Engineer: The target is a DUF7683 domain-containing protein from the Rhizobium/Agrobacterium group, possibly just one domain of it, and the binder is a nanobody.

Target sequence: MQKVERYIASFEKTGSRLLIKKVRIPGDDLEYLKTIFAVKDDDPCMYDYYDLTEDLAEKLIERYGFEFSFSEFDYALGAEAV

Starting nanobody: QVQLVESGGGLVQAGGTLKLSCAASGSILSFIFMAWYRQAPGKQRELVASISGDGNILYADSVKGRFTISKDNAENTLYLRMNSLKPEDTAVYYCKASLLRRGRRYDYWGQGTQVTVSS

Predicted starting complex, target first:
Amino acid sequence: MQKVERYIASFEKTGSRLLIKKVRIPGDDLEYLKTIFAVKDDDPCMYDYYDLTEDLAEKLIERYGFEFSFSEFDYALGAEAV
Amino acid sequence: QVQLVESGGGLVQAGGTLKLSCAASGSILSFIFMAWYRQAPGKQRELVASISGDGNILYADSVKGRFTISKDNAENTLYLRMNSLKPEDTAVYYCKASLLRRGRRYDYWGQGTQVTVSS
Repeated sequence: MQKVERYIASFEKTGSRLLIKKVRIPGDDLEYLKTIFAVKDDDPCMYDYYDLTEDLAEKLIERYGFEFSFSEFDYALGAEAV
Repeated sequence: QVQLVESGGGLVQAGGTLKLSCAASGSILSFIFMAWYRQAPGKQRELVASISGDGNILYADSVKGRFTISKDNAENTLYLRMNSLKPEDTAVYYCKASLLRRGRRYDYWGQGTQVTVSS
């Protein structure tokens, strides 16, 4: 079975679209993430990127202690095999 | 405006092999995500395989070990090599690519290529 880690990816708001940082979500927390993101019908395992809004970020701060600066960066939830 | 064009579909016997291609109209280095999806008649579309901009690959359980996603940055092309094909792999296969520009995400889809696996 494929092991999957989840992360919050940071992207510069410039036209470069550079991925500059990934911060891992600890543990296998897919079921929690499904409760706060609108999971796409064609992606039940959440393998695509999911955009992070400021409202969602507040939930992630509360649960994981992440820091965000939406004036400087865009953020998305991503997945990768380990 | 990015255009994606799939090719390589067709009719194949069970156990056979096909290689799908998805040619992009521009550089694929700018995409944060590329993937193959498929949709069988009367069924919900499903993600088959994906590759992130930094090279991380994921497969649906139904195809893992049989399908291989890859990309060629010089040719701006995404591939799906499908081995050990089964009748349940019969579907229209779609290429998807995503990029992020000035804080906005853009998703692009190809028109699809038909794969038919006969017994």

Where does the nanobody sit?

Analyst: It spans the target's strand residues F11, K22, D74 and E80 and loop residues including Q2, R17, D42 and the aromatic, acidic stretch Y47 to D51. Numbering is sequential along each chain, with no antibody scheme. All structures here are modeled, so every effect on binding is a prediction, not a measurement.

Engineer: The starting design is our reference. The first mutant has I32F and F33V in CDR1, where I32 rests against target F11 and Y49, and F33 against Y47, D48 and Y49. How does it fare?

Analyst: It is a far poorer predicted binder, with no reliable pose. Enlarging one side chain while shrinking its neighbor may spoil the fit around target Y49, though either could be responsible.

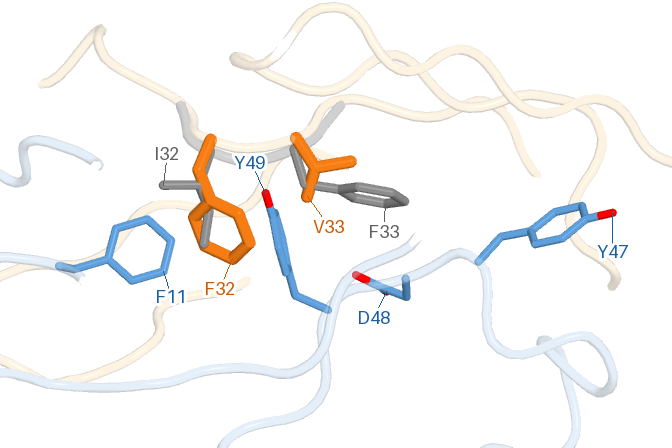
I32F and F33V laid onto the reference pose near target F11, Y47 and Y49, with old side chains gray, new ones orange and target residues blue. Each close-up shows one of several predicted models, with close polar atoms joined by dashes; some don't hold up in repeat predictions, and the text doesn't count them.

Engineer: What about L58A with L100F? In CDR2, L58 touches target Q2, Y47 and A79 to A81, while L100 in CDR3 touches F11.

Analyst: The calculation strongly disfavors the pair, and the placement becomes uncertain. Alanine gives up nonpolar surface, and phenylalanine may be too bulky beside target F11.

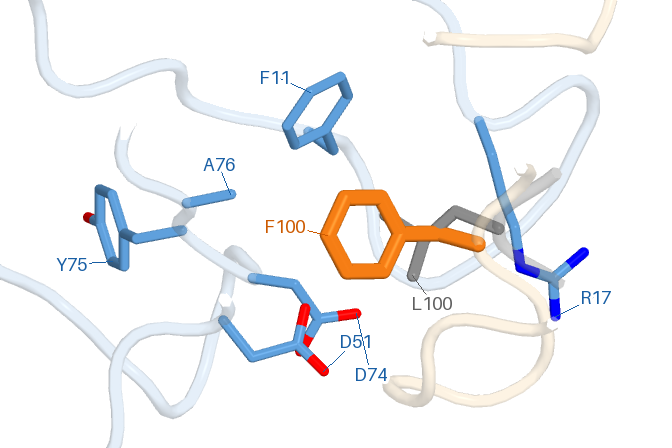
L100F near target F11, R17 and D74.

Engineer: Take S30T and I32W in CDR1. S30 only grazes target R17, and I32 lies against F11 and Y49.

Analyst: This mutant is inferior by the score and has no dependable pose. Tryptophan could crowd the target's aromatic rings, but the threonine's effect cannot be separated out.

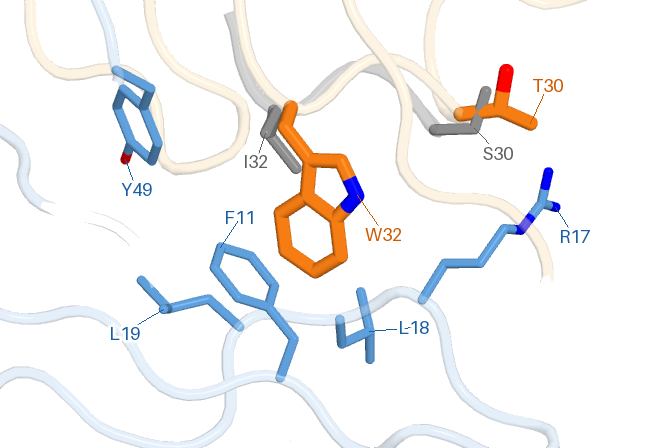
I32W and S30T near target F11, R17 and Y49.

Engineer: How about L58F with R105M? L58 lies between target Q2, Y47 and A79 to A81. In CDR3, R105 forms salt bridges with target D48 and D51 and contacts Y49, close to the positive K40.

Analyst: The result is a far better predicted binder and becomes the reference. F58 meets target Q2, V4 and Y47. M105 lies along Y49, Y50 and D51, with a backbone hydrogen bond to D51. Binder D61 also gains hydrogen bonds to target Q2, while binder Q44 stops resting against D41. Better nonpolar packing and less repulsion from K40 may outweigh the lost salt bridges, but neither replacement can take the credit alone.

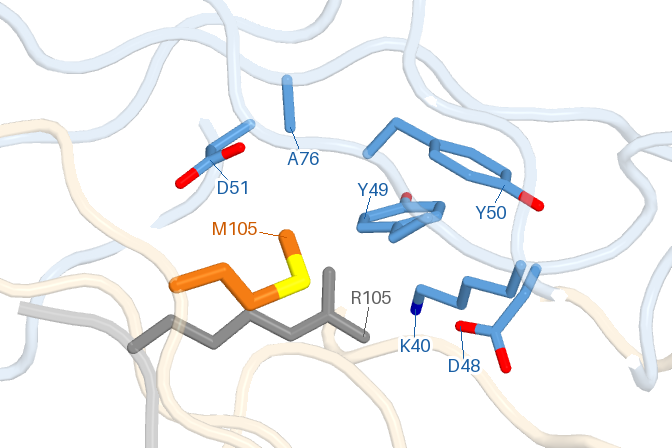
R105M near target K40, D48, Y49 and D51.

Engineer: On that reference, consider F58Y and D107F. F58 contacts target Q2, V4 and Y47, and D107 in CDR3 has a salt bridge to K40.

Analyst: Together they are computed to be highly unfavorable, and no trustworthy pose emerges. Phenylalanine cannot pair with the lysine's charge, and tyrosine's hydroxyl may be hard to accommodate.

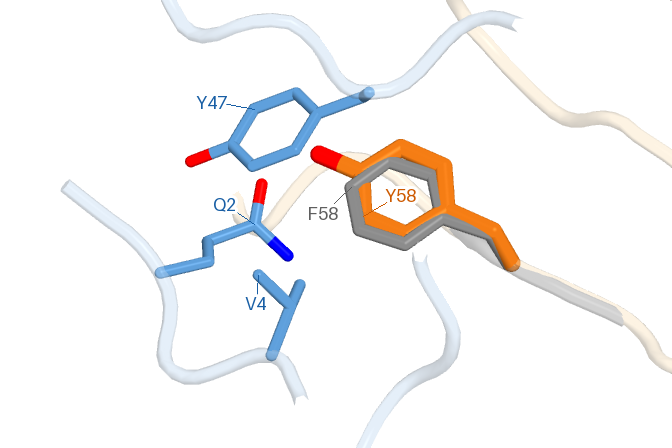
F58Y laid onto the reference pose near target Q2, V4 and Y47.

Engineer: And L100M with G103R, both in CDR3? L100 now touches target F11 and D74, and the G103 backbone hydrogen-bonds to D74.

Analyst: That mutant is a poorer predicted binder. M100 keeps its neighbors and adds target D51. R103 retains the backbone bond, reaches F70 and forms a salt bridge with E54, but approaches the positive K13. That repulsion, or the loss of glycine's flexibility, might offset the added contacts.

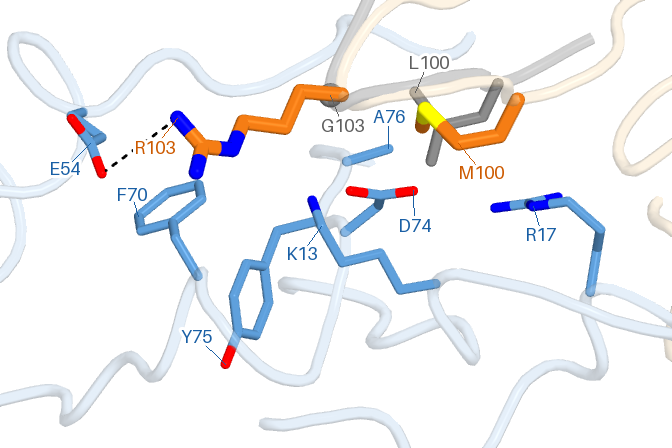
L100M and G103R near target K13, E54, F70 and D74.

Engineer: Suppose we combine I32V and F58G. I32 sits against target F11 and Y49, and F58 against Q2, V4 and Y47.

Analyst: By the score this is far inferior, and the pose is unresolved. Valine trims a single carbon whereas glycine removes a whole side chain, so I suspect position 58, though this pair cannot establish it.

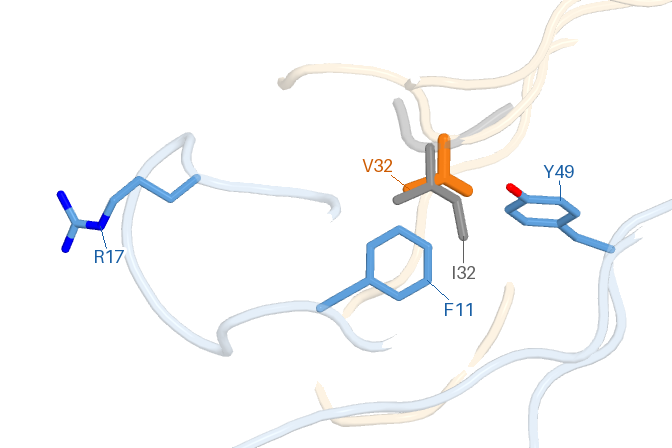
I32V near target F11, R17 and Y49.

Engineer: What does G103V do alone, where glycine offers only its backbone bond to target D74?

Analyst: It is disfavored by the calculation. V103 keeps that bond and adds contact with target F70, so the contacts don't explain the drop. Perhaps the loop needs a backbone shape that glycine adopts more easily.

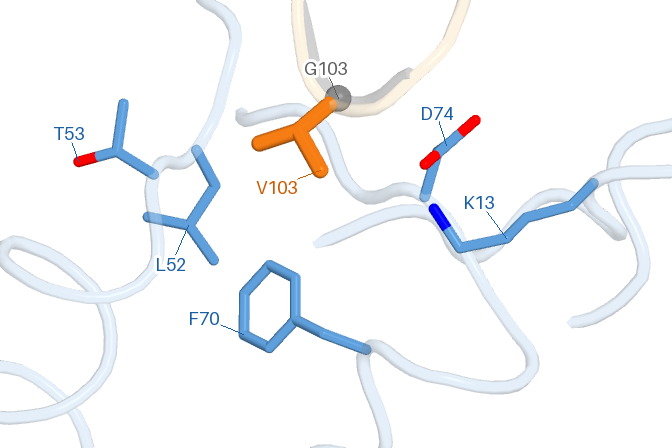
G103V near target F70 and D74.

Engineer: In CDR2, we have D54V with I57T. D54 touches target L19 and forms a salt bridge with K22, while I57 just brushes A81.

Analyst: Predicted binding is much poorer, and the model cannot settle on a placement. Valine cannot make the salt bridge, a plausible cause, though T57 could also disturb the binder's own structure.

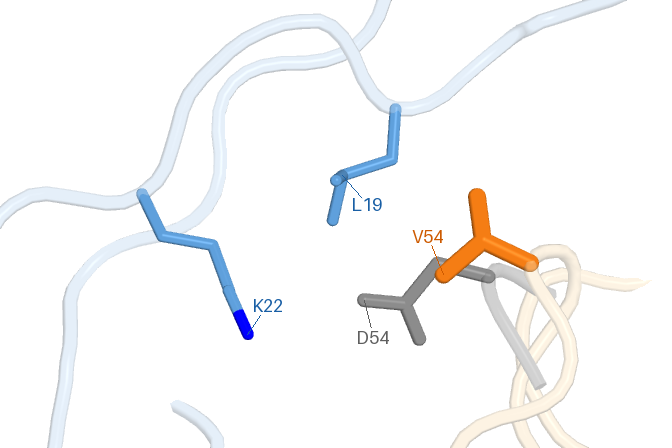
D54V near target L19 and K22.

Engineer: What happens with F33L and M105W? F33 contacts target D48 and Y49, and M105 runs along Y49 to D51.

Analyst: The combination is strongly disfavored by the calculation and lacks a credible pose. Both positions border target Y49, where losing a flat ring on one side or gaining a rigid, bulky one on the other could upset the fit.

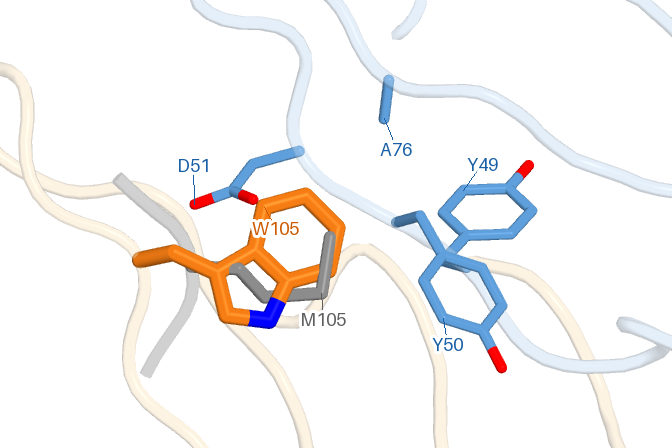
M105W laid onto the reference pose near target Y49, Y50 and D51.

Engineer: And F58S alone, replacing the ring that meets target Q2, V4 and Y47?

Analyst: It is a far poorer predicted binder, with no well-defined pose. This isolates position 58 and suggests that the patch needs a large nonpolar side chain, consistent with the alanine and glycine mutants.

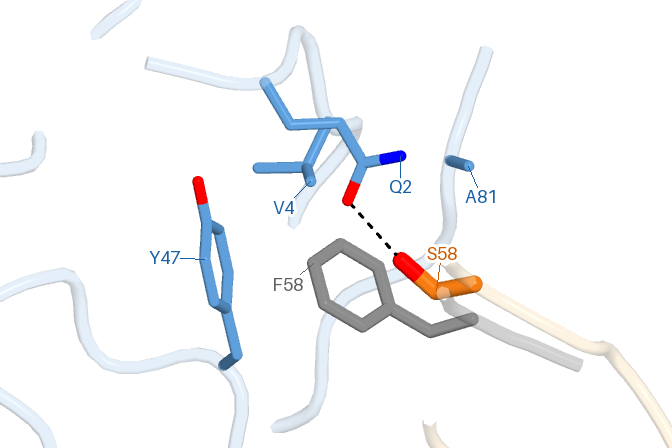
F58S near target Q2, V4 and Y47.

Engineer: Take L100H and R104N in CDR3. L100 lies against target F11 and D74, and R104 has only a glancing contact with D51.

Analyst: They are computed to be very unfavorable, leaving the placement in doubt. Polar histidine may suit F11 less well than leucine does, and N104 removes a positive charge near an acidic stretch.

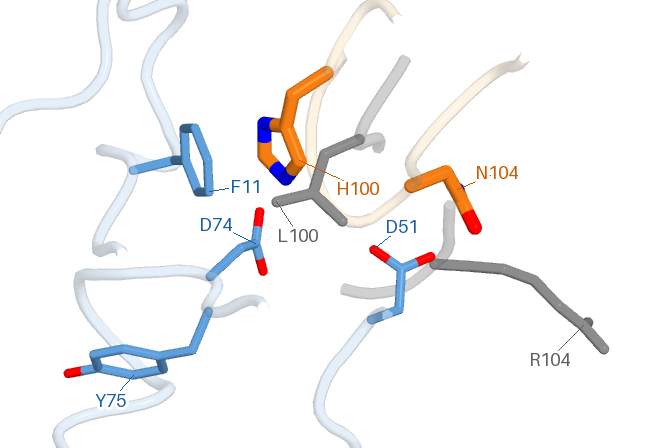
L100H and R104N near target F11, D51 and D74.

Engineer: How do R101W and M105N fare? In CDR3, R101 rests against the like-charged target R17, and M105 against Y49, Y50 and D51.

Analyst: The mutant is far inferior by the score and yields no convincing pose. Short, polar asparagine may cover the tyrosines poorly, or tryptophan may be too large beside R17.

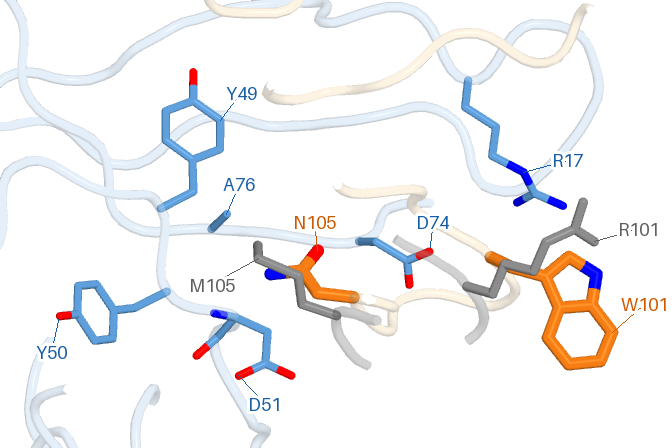
M105N and R101W laid onto the reference pose near target R17, Y49 and D51.

Engineer: What about R101Q alone, at that same contact with target R17?

Analyst: The calculation favors it, so it becomes the reference. Q101 only skims target R17 and D74. With so little contact, the gain probably comes from removing repulsion without adding bulk.

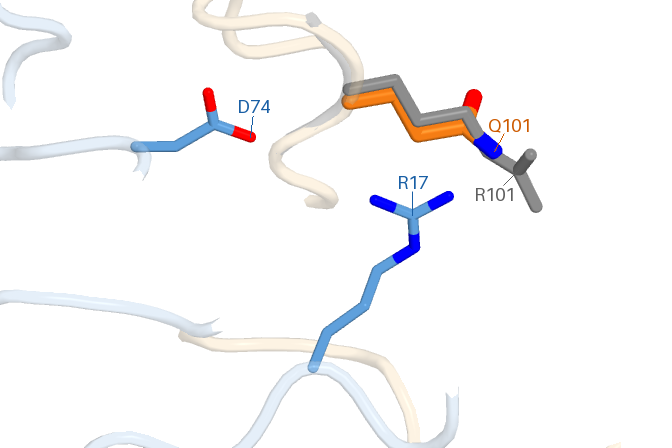
R101Q near target R17 and D74.

Engineer: From there, consider L100Y, where leucine meets target F11 and D74.

Analyst: This replacement is computed to be strongly unfavorable, and the pose is no longer reliable. Along with the phenylalanine and histidine mutants, it suggests that this space accommodates a ring badly.

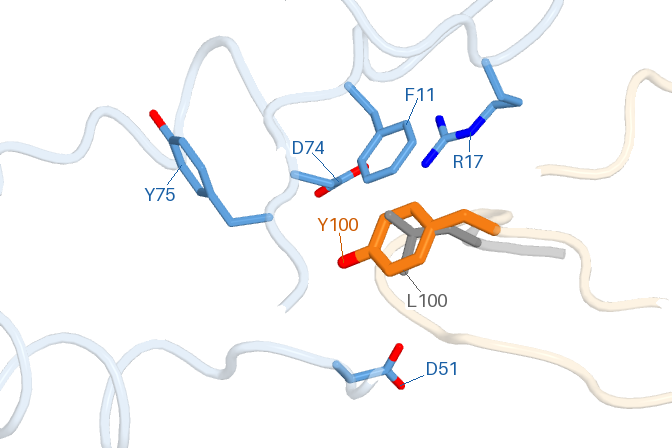
L100Y near target F11, R17 and D74.

Engineer: And I32V with I57A? I32 contacts target F11 and Y49, and I57 scarcely reaches A81.

Analyst: This is superior by the score and is carried forward as the reference. V32 keeps both aromatic neighbors, and A57 has no steady target contact. Binder M105 loses target Y50, and binder D54 moves near the like-charged E80, so the contacts don't explain the gain, and neither replacement is isolated. Valine is evidently tolerated here, which points to F58G as the main problem in the earlier pairing.

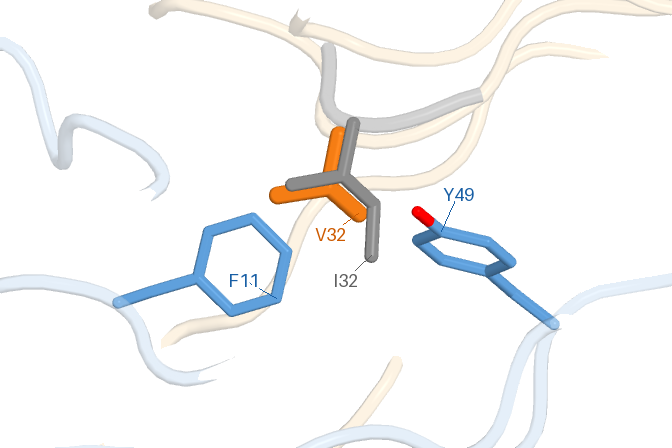
I32V near target F11 and Y49.

Engineer: What of R102Y and G103F in CDR3? Both original residues hydrogen-bond to target D74 through their backbones.

Analyst: The pair makes a much poorer predicted binder. Both backbone bonds persist and F103 reaches target F70. Binder N56 gains a hydrogen bond to target E80, while binder Q44 loses one to the D41 backbone. The contacts give no clear cause, although every mutant that replaces G103 ranks lower despite reaching F70.

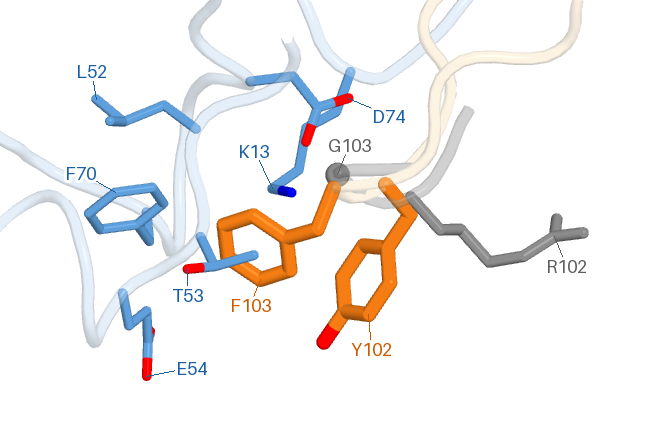
G103F and R102Y near target F70 and D74.

Engineer: Consider S30R with D54S. S30 now hydrogen-bonds to the backbone of target S16. D54 touches L19 and pairs with K22, near E80.

Analyst: The calculation disfavors this by a wide margin. R30 merely grazes target S16, and S54 hardly reaches L19. Losing the hydrogen bond and the salt bridge probably outweighs any relief from E80, though their shares are unknown.

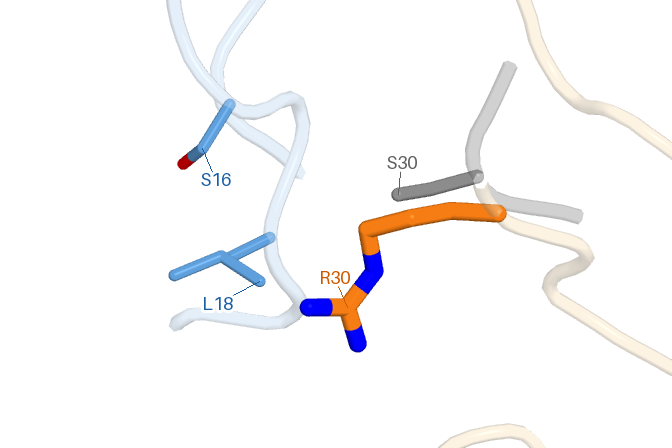
S30R near target S16 and L18.

Engineer: Which design is best overall?

Analyst: The one carrying I32V, I57A, L58F, R101Q and R105M. It is a far better predicted binder than the start, with a confidently modeled interface.

Final nanobody: QVQLVESGGGLVQAGGTLKLSCAASGSILSFVFMAWYRQAPGKQRELVASISGDGNAFYADSVKGRFTISKDNAENTLYLRMNSLKPEDTAVYYCKASLLQRGRMYDYWGQGTQVTVSS

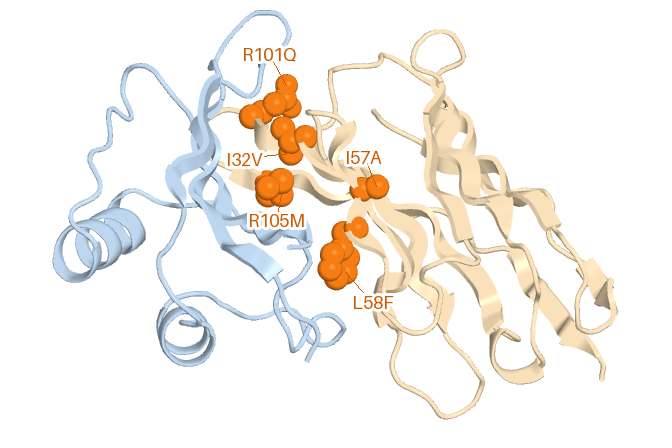
The whole final complex, with the target pale blue, the binder pale orange and side chains that differ from the start as orange spheres.

Engineer: So what does this target want from a binder?

Analyst: The predictions favor nonpolar side chains of the right size against its aromatic residues. That means binder F58 against target V4 and Y47, binder V32 and L100 against F11, and binder F33 and M105 around Y49. They also favor a neutral glutamine at binder position 101 near target R17, and glycine at 103, whose backbone joins that of R102 in bonding to target D74.

Around these, the best model keeps salt bridges from binder D54, D107, K96 and R45 to target K22, K40, D48 and D42 respectively, plus hydrogen bonds from binder S30 to target S16 and binder D61 to target Q2.

The predictions argue against small residues at binder position 58, rings at 100 and side chains at 103. Less firmly, since the evidence comes from paired replacements, they discourage aromatics at 32, shrinking F33, tryptophan or asparagine at 105, and removing the acids at 54 and 107.